Our target was a DUF357 domain-containing protein: MLFISMCKAYAEREMNRMKTIFQSLEPVDHEFYRFAENYYKDGLHFFEKEMFPEAFEAFIISWAYLDVCLKLGIINVPDELRHYFTV

We started from this 67-residue minibinder: SKEENEEAAEELRKARRRIERLIEVIRKISKGMDKEVAKNLQKTIKRLEEVLEELKEMEEEVEEAID

Folding the sequences together gives this model.
């Protein structure tokens, strides 16, 4: 099994988590939320191009900015999504 | 191929450095917050440290495949 296939599995796991999260969020006008959105879009682009380490990184950074947003009170998440975060 | 694996390993090392930098940004944000928010942000940092371990394991898998 090629190492690239392992990277794809890690990136795809994070991609699916972020897709689920963003489907349920309403946009907010805040720099950290915009960072999260932009990194998510970058991750999708990297994944489509089969740049799996880059996609994995982008999705993790996107998640981190959303987690910070939640803890600073910039966003709220539905109860069913709270398990994706460190709350 | 060996070249593809070496490129992936280099991208994984870059990812670790960038996530380490993100941890430092979050630490700085945390210093400006009240005690309860700072405690919650430490949980974010801990998760990112777990991701750093995951990236290290991925990088080790590459080195085994190259050898």
């Amino acid at each position: 099994m090629l190492f690239i296939s392992m990277c794809k599995a890690y990136a795809e796991r994070e991609m699916n988590r972020m897709k689920t999260i963003f489907q349920s969020l309403e946009p907010v006008d805040h720099e950290f939320y915009r960072f999260a959105e932009n990194y998510y879009k970058d991750g999708l682009h990297f994944f489509e191009k089969e740049m799996f380490p880059e996609a994995f990184e982008a999705f993790i950074i996107s998640w981190a900015y959303l987690d910070v947003c939640l803890k600073l009170g910039i966003i709220n998440v539905p109860d069913e999504l709270r398990h994706y975060f460190t709350v | 191929s060996k070249e593809e694996n070496e490129e992936a390993a280099e991208e994984l090392r870059k990812a670790r450095r960038r996530i380490e930098r993100l941890i430092e940004v979050i630490r700085k944000i945390s210093k400006g917050m009240d005690k309860e928010v700072a405690k919650n942000l430490q949980k974010t940092i801990k998760r990112l440290e777990e991701v750093l371990e995951e990236l290290k394991e991925m990088e080790e898998e590459v080195e085994e495949a190259i050898d």

The binder's two helices lay across a mostly helical site. At one end were the target's Phe3, Met6, Tyr10 and Pro53, with Arg13, Glu54 and Glu57 nearby. The middle offered Phe56, Ile60 and Trp63, and the far end Val68, Lys71 and Leu72. Every structure and binding effect here was computed, not measured. Each candidate was built on and compared with the best design so far, which I'll call the reference.

We began with histidine in place of Ala15, on the binder's first helix against the target's Glu57. For binding, the prediction was strongly unfavorable. The histidine hydrogen-bonded to Glu57 and reached the target's Pro53 and Glu54, but the binder's Glu11 lost its hold on both. The larger ring probably crowded a close-fitting spot.

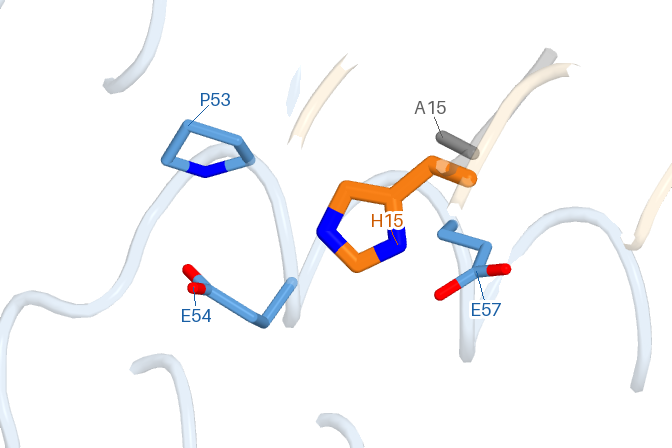
Histidine in place of Ala15, with the old side chain gray, the new one orange and the target's Pro53, Glu54 and Glu57 blue. Dashes in these pictures mark polar contacts in a single prediction; a bond that most other predictions lack is treated as absent in the text.

Next came valine in place of Leu41, glutamine in place of Leu48 and phenylalanine in place of Met58, all on the second helix. The leucines had touched the target's Val68, Lys71, Trp63 and Ala64, and the methionine its Phe3, Met6, Cys7 and Tyr10. In this variant, predicted recognition of the target was far poorer. No reliable arrangement of the complex emerged. Disturbing three hydrophobic contacts together may have been too much.

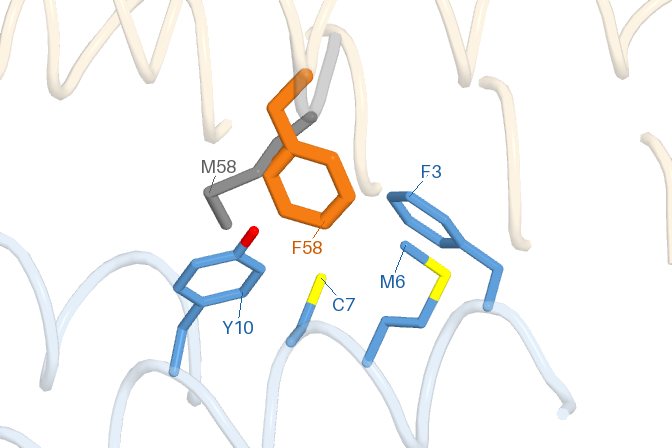
Phenylalanine in place of Met58, with the target's Phe3, Met6, Cys7 and Tyr10.

Another candidate had aspartate in place of Glu11, which rested on the target's Pro53 and Glu54, and serine in place of Val37, which grazed its Lys71 and Leu72. The modeling suggested that the pair greatly loosened binding. The binder's placement was too uncertain to show which swap mattered.

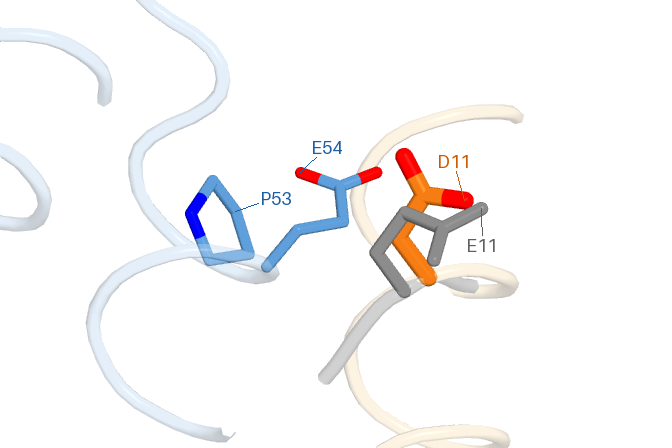
Aspartate in place of Glu11, with the target's Pro53 and Glu54.

Then came histidine in place of Met33, glutamine in place of Glu54 and asparagine in place of Met58. The loop residue Met33 had touched the target's Leu72, Glu54 had met its Tyr10 and formed a salt bridge with Arg13, and Met58 had covered the patch around Phe3. Together, these swaps sharply weakened predicted affinity. Again the complex was unresolved, perhaps because hydrophobic packing and a charge pair were given up together.

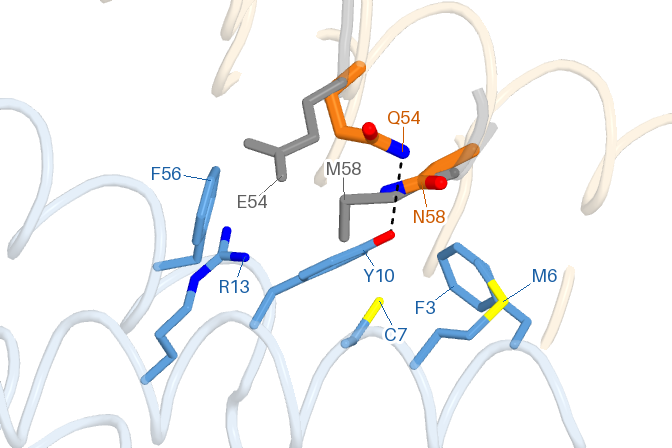
Asparagine in place of Met58 and glutamine in place of Glu54, with the target's Phe3, Met6, Cys7, Tyr10, Arg13 and Phe56.

Now consider glutamate in place of Asn40, a second-helix residue that lay against the target's Lys71 and made a backbone hydrogen bond with it. This change increased the binder's computed affinity, and the candidate became the reference. Both contacts persisted and no salt bridge appeared, so the contacts did not explain the gain.

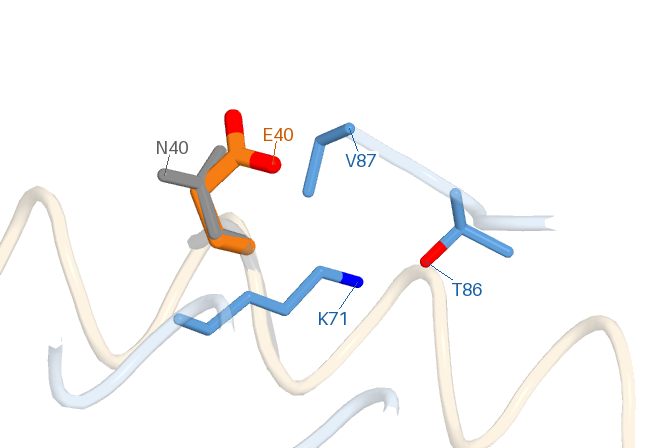
Glutamate in place of Asn40, with the target's Lys71, Thr86 and Val87.

We followed with tyrosine in place of that Glu40, beside the target's Lys71, and serine in place of Glu54, the partner of its Arg13. The expected affinity trailed the reference's by a wide margin. With no dependable model of the complex, the cost could not be assigned to either swap.

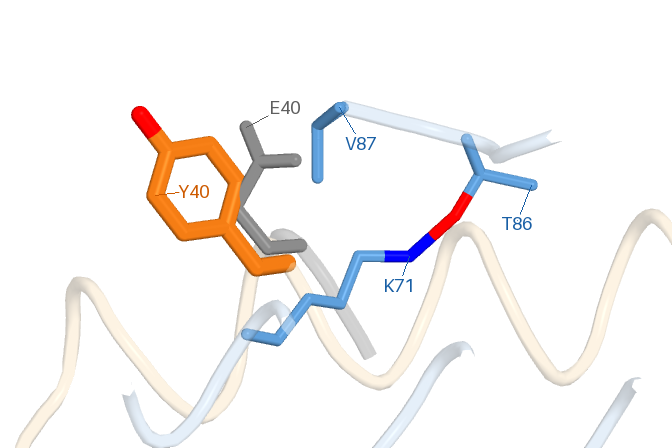
Tyrosine in place of Glu40, with the target's Lys71, Thr86 and Val87.

At the margins, we tried asparagine in place of Glu4, which had no lasting target contact, and glutamate in place of Lys43, which brushed the target's Lys71 and Thr86. The predicted effect was very unfavorable. The new residues were just as peripheral, leaving the drop unexplained.

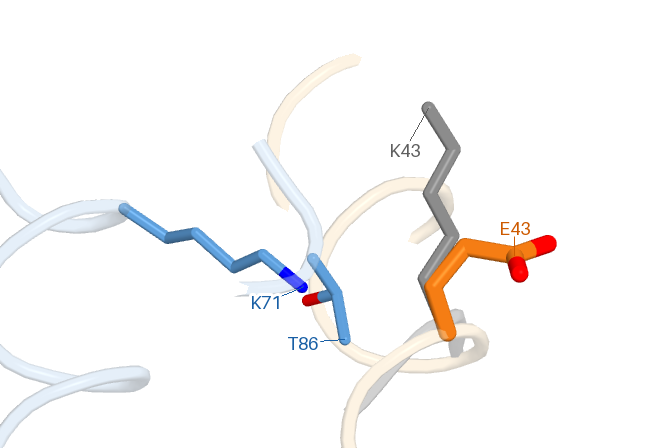
Glutamate in place of Lys43, with the target's Lys71 and Thr86.

A single swap put leucine in place of the binder's Glu54, still paired with the target's Arg13. Modeled recognition was much poorer in this variant. Leucine settled against the target's Tyr10 and Phe56, but the salt bridge went, as did the binder's Glu11 contacts and the packing of its Leu48 on the target's Trp63. Those wider losses suggested a shift in how this particular design sat.

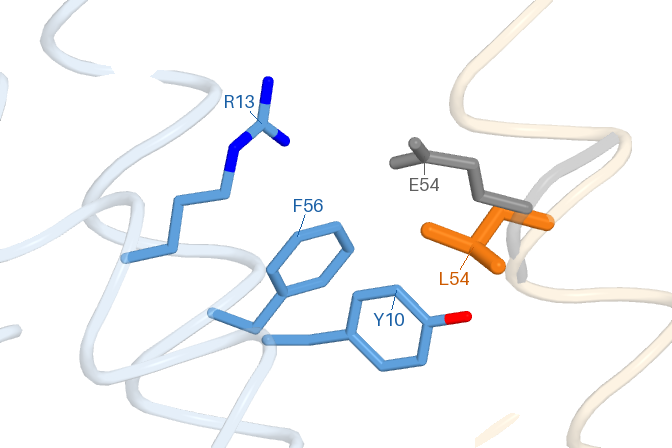
Leucine in place of Glu54, with the target's Tyr10, Arg13 and Phe56.

Then we had leucine in place of Ala8, on the first helix against the target's Phe3, and glycine in place of Glu61, on the second against its Met6. The modeled complex suggested tighter binding, and both swaps were carried forward. Leu8 spread across the target's Phe3, Ile4 and Pro53, while Gly61 only skimmed Phe3 and the binder's Ala65 gained a contact there. Fuller coverage of this hydrophobic patch was a plausible reason, though the swaps were not separated.

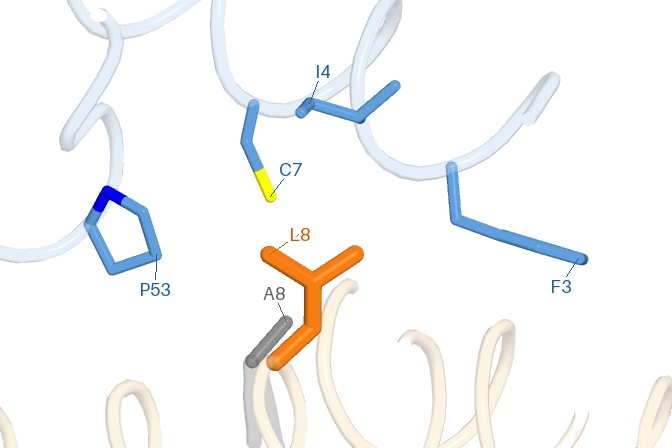
Leucine in place of Ala8, with the target's Phe3, Ile4, Cys7 and Pro53.

The next candidate had serine in place of Glu11, glycine in place of Arg18 and alanine in place of Glu40. Glu11 had sat close to the like-charged Glu54 of the target, Arg18 had formed a salt bridge with its Glu57, and Glu40 had met its Lys71. The trio improved predicted affinity, and all three entered the reference. Ser11 hydrogen-bonded to the target's Glu54, Gly18 gave up the salt bridge, and Ala40 kept the backbone bond. Trading repulsion for a hydrogen bond may have helped, but no swap could take sole credit.

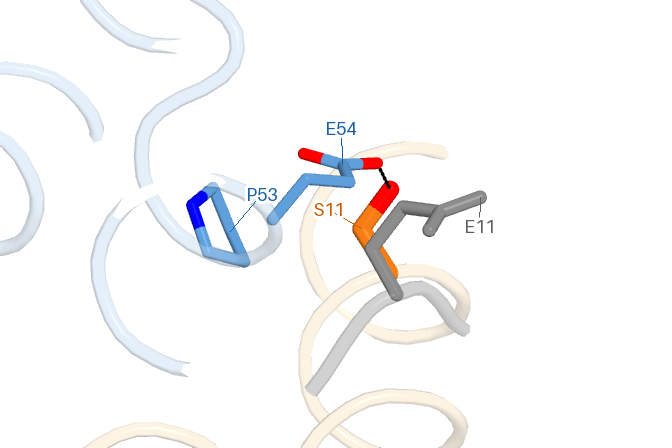
Serine in place of Glu11, with the target's Pro53 and Glu54.

We then tried serine in place of Ala40, against the target's Lys71. The change did not appreciably alter computed affinity, so alanine stayed. Serine made the same contacts with Lys71, as one might expect when the hydrogen bond comes from the backbone.

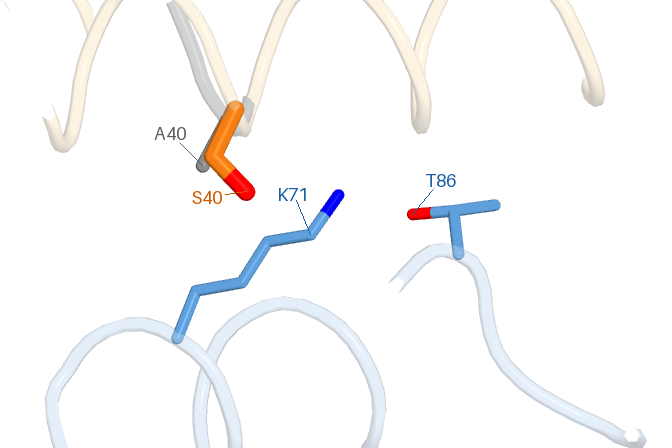
Serine in place of Ala40, with the target's Lys71 and Thr86.

Next was isoleucine in place of both Leu41, on the target's Val68 and Lys71, and Met58, now on its Met6, Tyr10 and Phe56. Expected affinity roughly equaled that of the reference, which stood. Ile41 hardly reached its partners and Ile58 held only Tyr10. New contacts from the binder's Ala15 and Thr44 may have compensated.

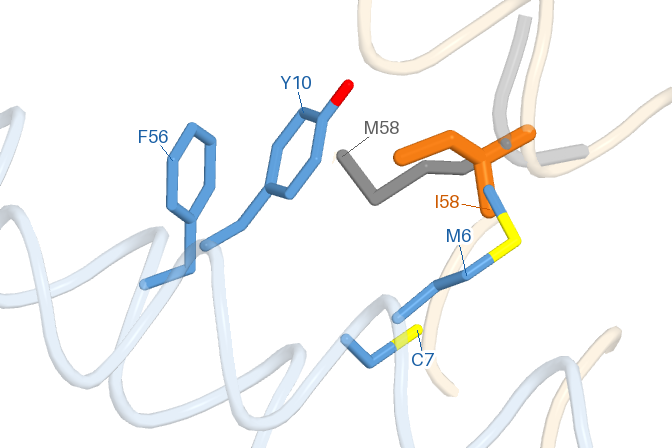
Isoleucine in place of Met58, with the target's Met6, Cys7, Tyr10 and Phe56.

We returned to the first helix with aspartate in place of Leu8, which covered the target's Phe3, Ile4, Cys7 and Pro53. The prediction was unfavorable. Aspartate managed only a glancing contact with Pro53. A short, charged side chain presumably suited this greasy patch poorly, supporting a role for leucine in the earlier gain.

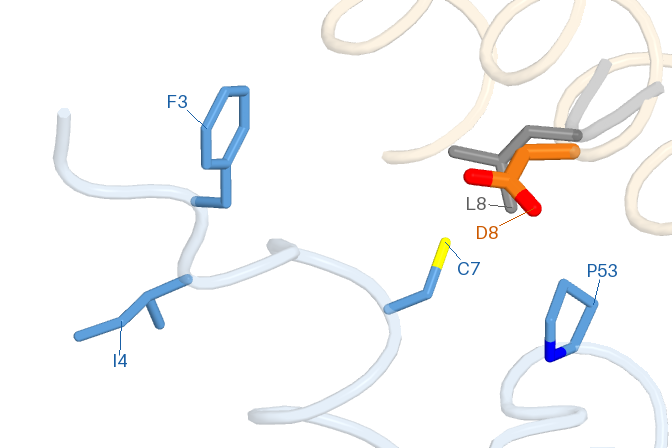
Aspartate in place of Leu8, with the target's Phe3, Ile4, Cys7 and Pro53.

Another candidate combined isoleucine in place of Leu41, by the target's Val68 and Lys71, with aspartate in place of Glu54, by its Tyr10 and Arg13. Predicted recognition was essentially intact, and the reference was kept. Ile41 again made little contact, and Asp54 retained Tyr10 without the salt bridge. That bridge was apparently dispensable in this design.

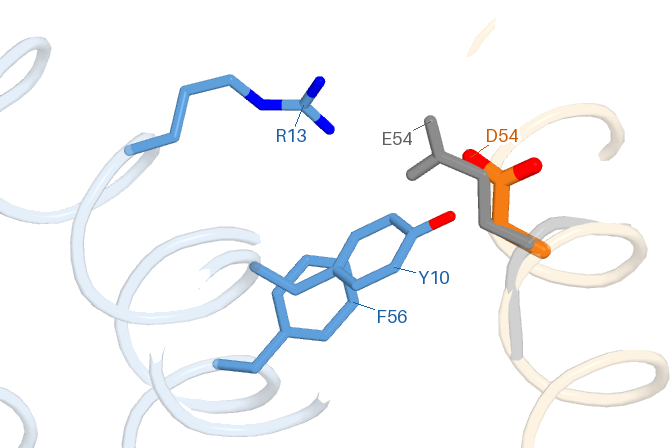
Aspartate in place of Glu54, with the target's Tyr10, Arg13 and Phe56.

Then came phenylalanine in place of Ile29, on the first helix against the target's Phe32, and tryptophan in place of that same salt-bridging Glu54. The modeled complex suggested little change in binding, and neither was retained. Phe29 added the target's Leu72, and Trp54 lay on its Tyr10 and Phe56. The binder's Leu22, Ile26 and Met33 lost contacts, perhaps cancelling any benefit. Leucine had touched the same two rings, so lost charge alone seemed a poor explanation of its earlier cost.

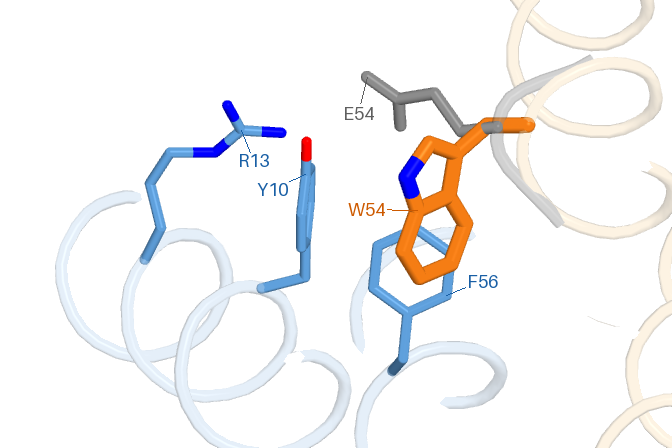
Tryptophan in place of Glu54, with the target's Tyr10, Arg13 and Phe56.

We also tried phenylalanine in place of Leu41, on the target's Val68 and Lys71, and tryptophan in place of Val51, on its Phe56 and Ile60. The pair left predicted affinity about where it was, and the reference held. Phe41 added the target's Leu72, while Trp51 reached its Arg17 and Trp63 and hydrogen-bonded to its Glu14. Possibly offsetting this, the binder's Ile26 left the target's Val68, and its Glu54 came near the like-charged Glu14.

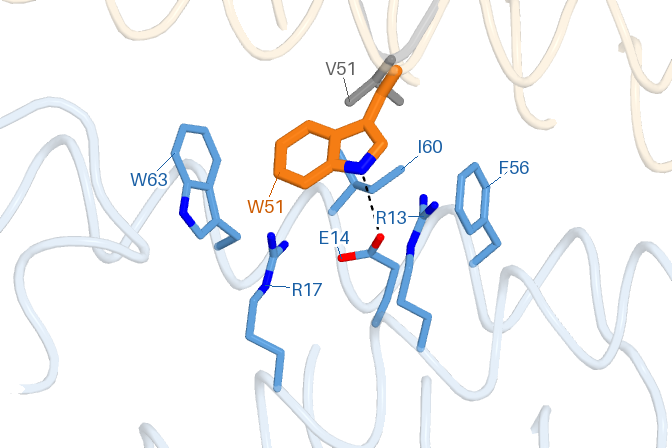
Tryptophan in place of Val51, with the target's Arg13, Glu14, Arg17, Phe56, Ile60 and Trp63.

The best design overall carried Leu8, Ser11, Gly18, Ala40 and Gly61, and was predicted to bind far better than the start, with a confidently modeled interface: SKEENEELAESLRKARRGIERLIEVIRKISKGMDKEVAKALQKTIKRLEEVLEELKEMEEGVEEAID

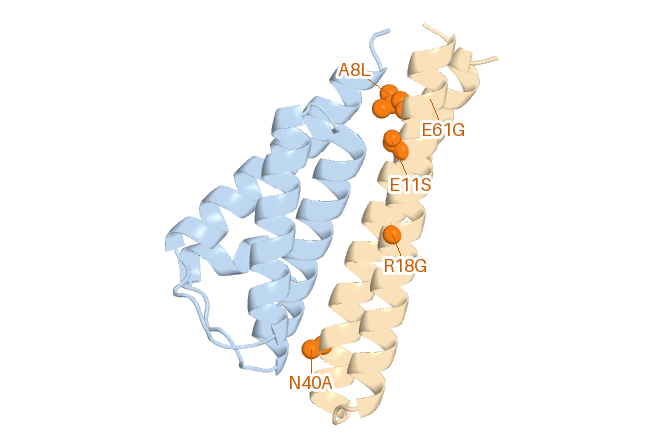
The whole final complex, with the target pale blue, the binder pale orange and side chains that differ from the start as orange spheres.

So what did this target want? The predictions favored hydrophobic coverage around its Phe3 and Pro53, with leucine at binder position 8 joined by Leu12, Val62 and Ala65. The favored design had a small hydrogen-bonding residue at 11 and kept alanine at 15. Its Leu22, Leu48, Val51, Leu55 and Met58 covered the target's nonpolar surface from Tyr10 to Tyr65, and its Thr44 hydrogen-bonded to the target's Asp67 and Lys71. Position 40 held Lys71 through the backbone, with alanine or serine serving alike, and 41 accepted leucine, isoleucine or phenylalanine in the combinations tried. Glutamate remained the cautious choice at 54, although its salt bridge was not always needed.

The predictions argued against aspartate at 8, histidine at 15 and, in the design where it was tried, leucine at 54. They also discouraged changing several hydrophobic contacts to polar or differently shaped residues at once, and gave no reward for extra aromatic bulk at 29, 41, 51 or 54 in the pairs tested.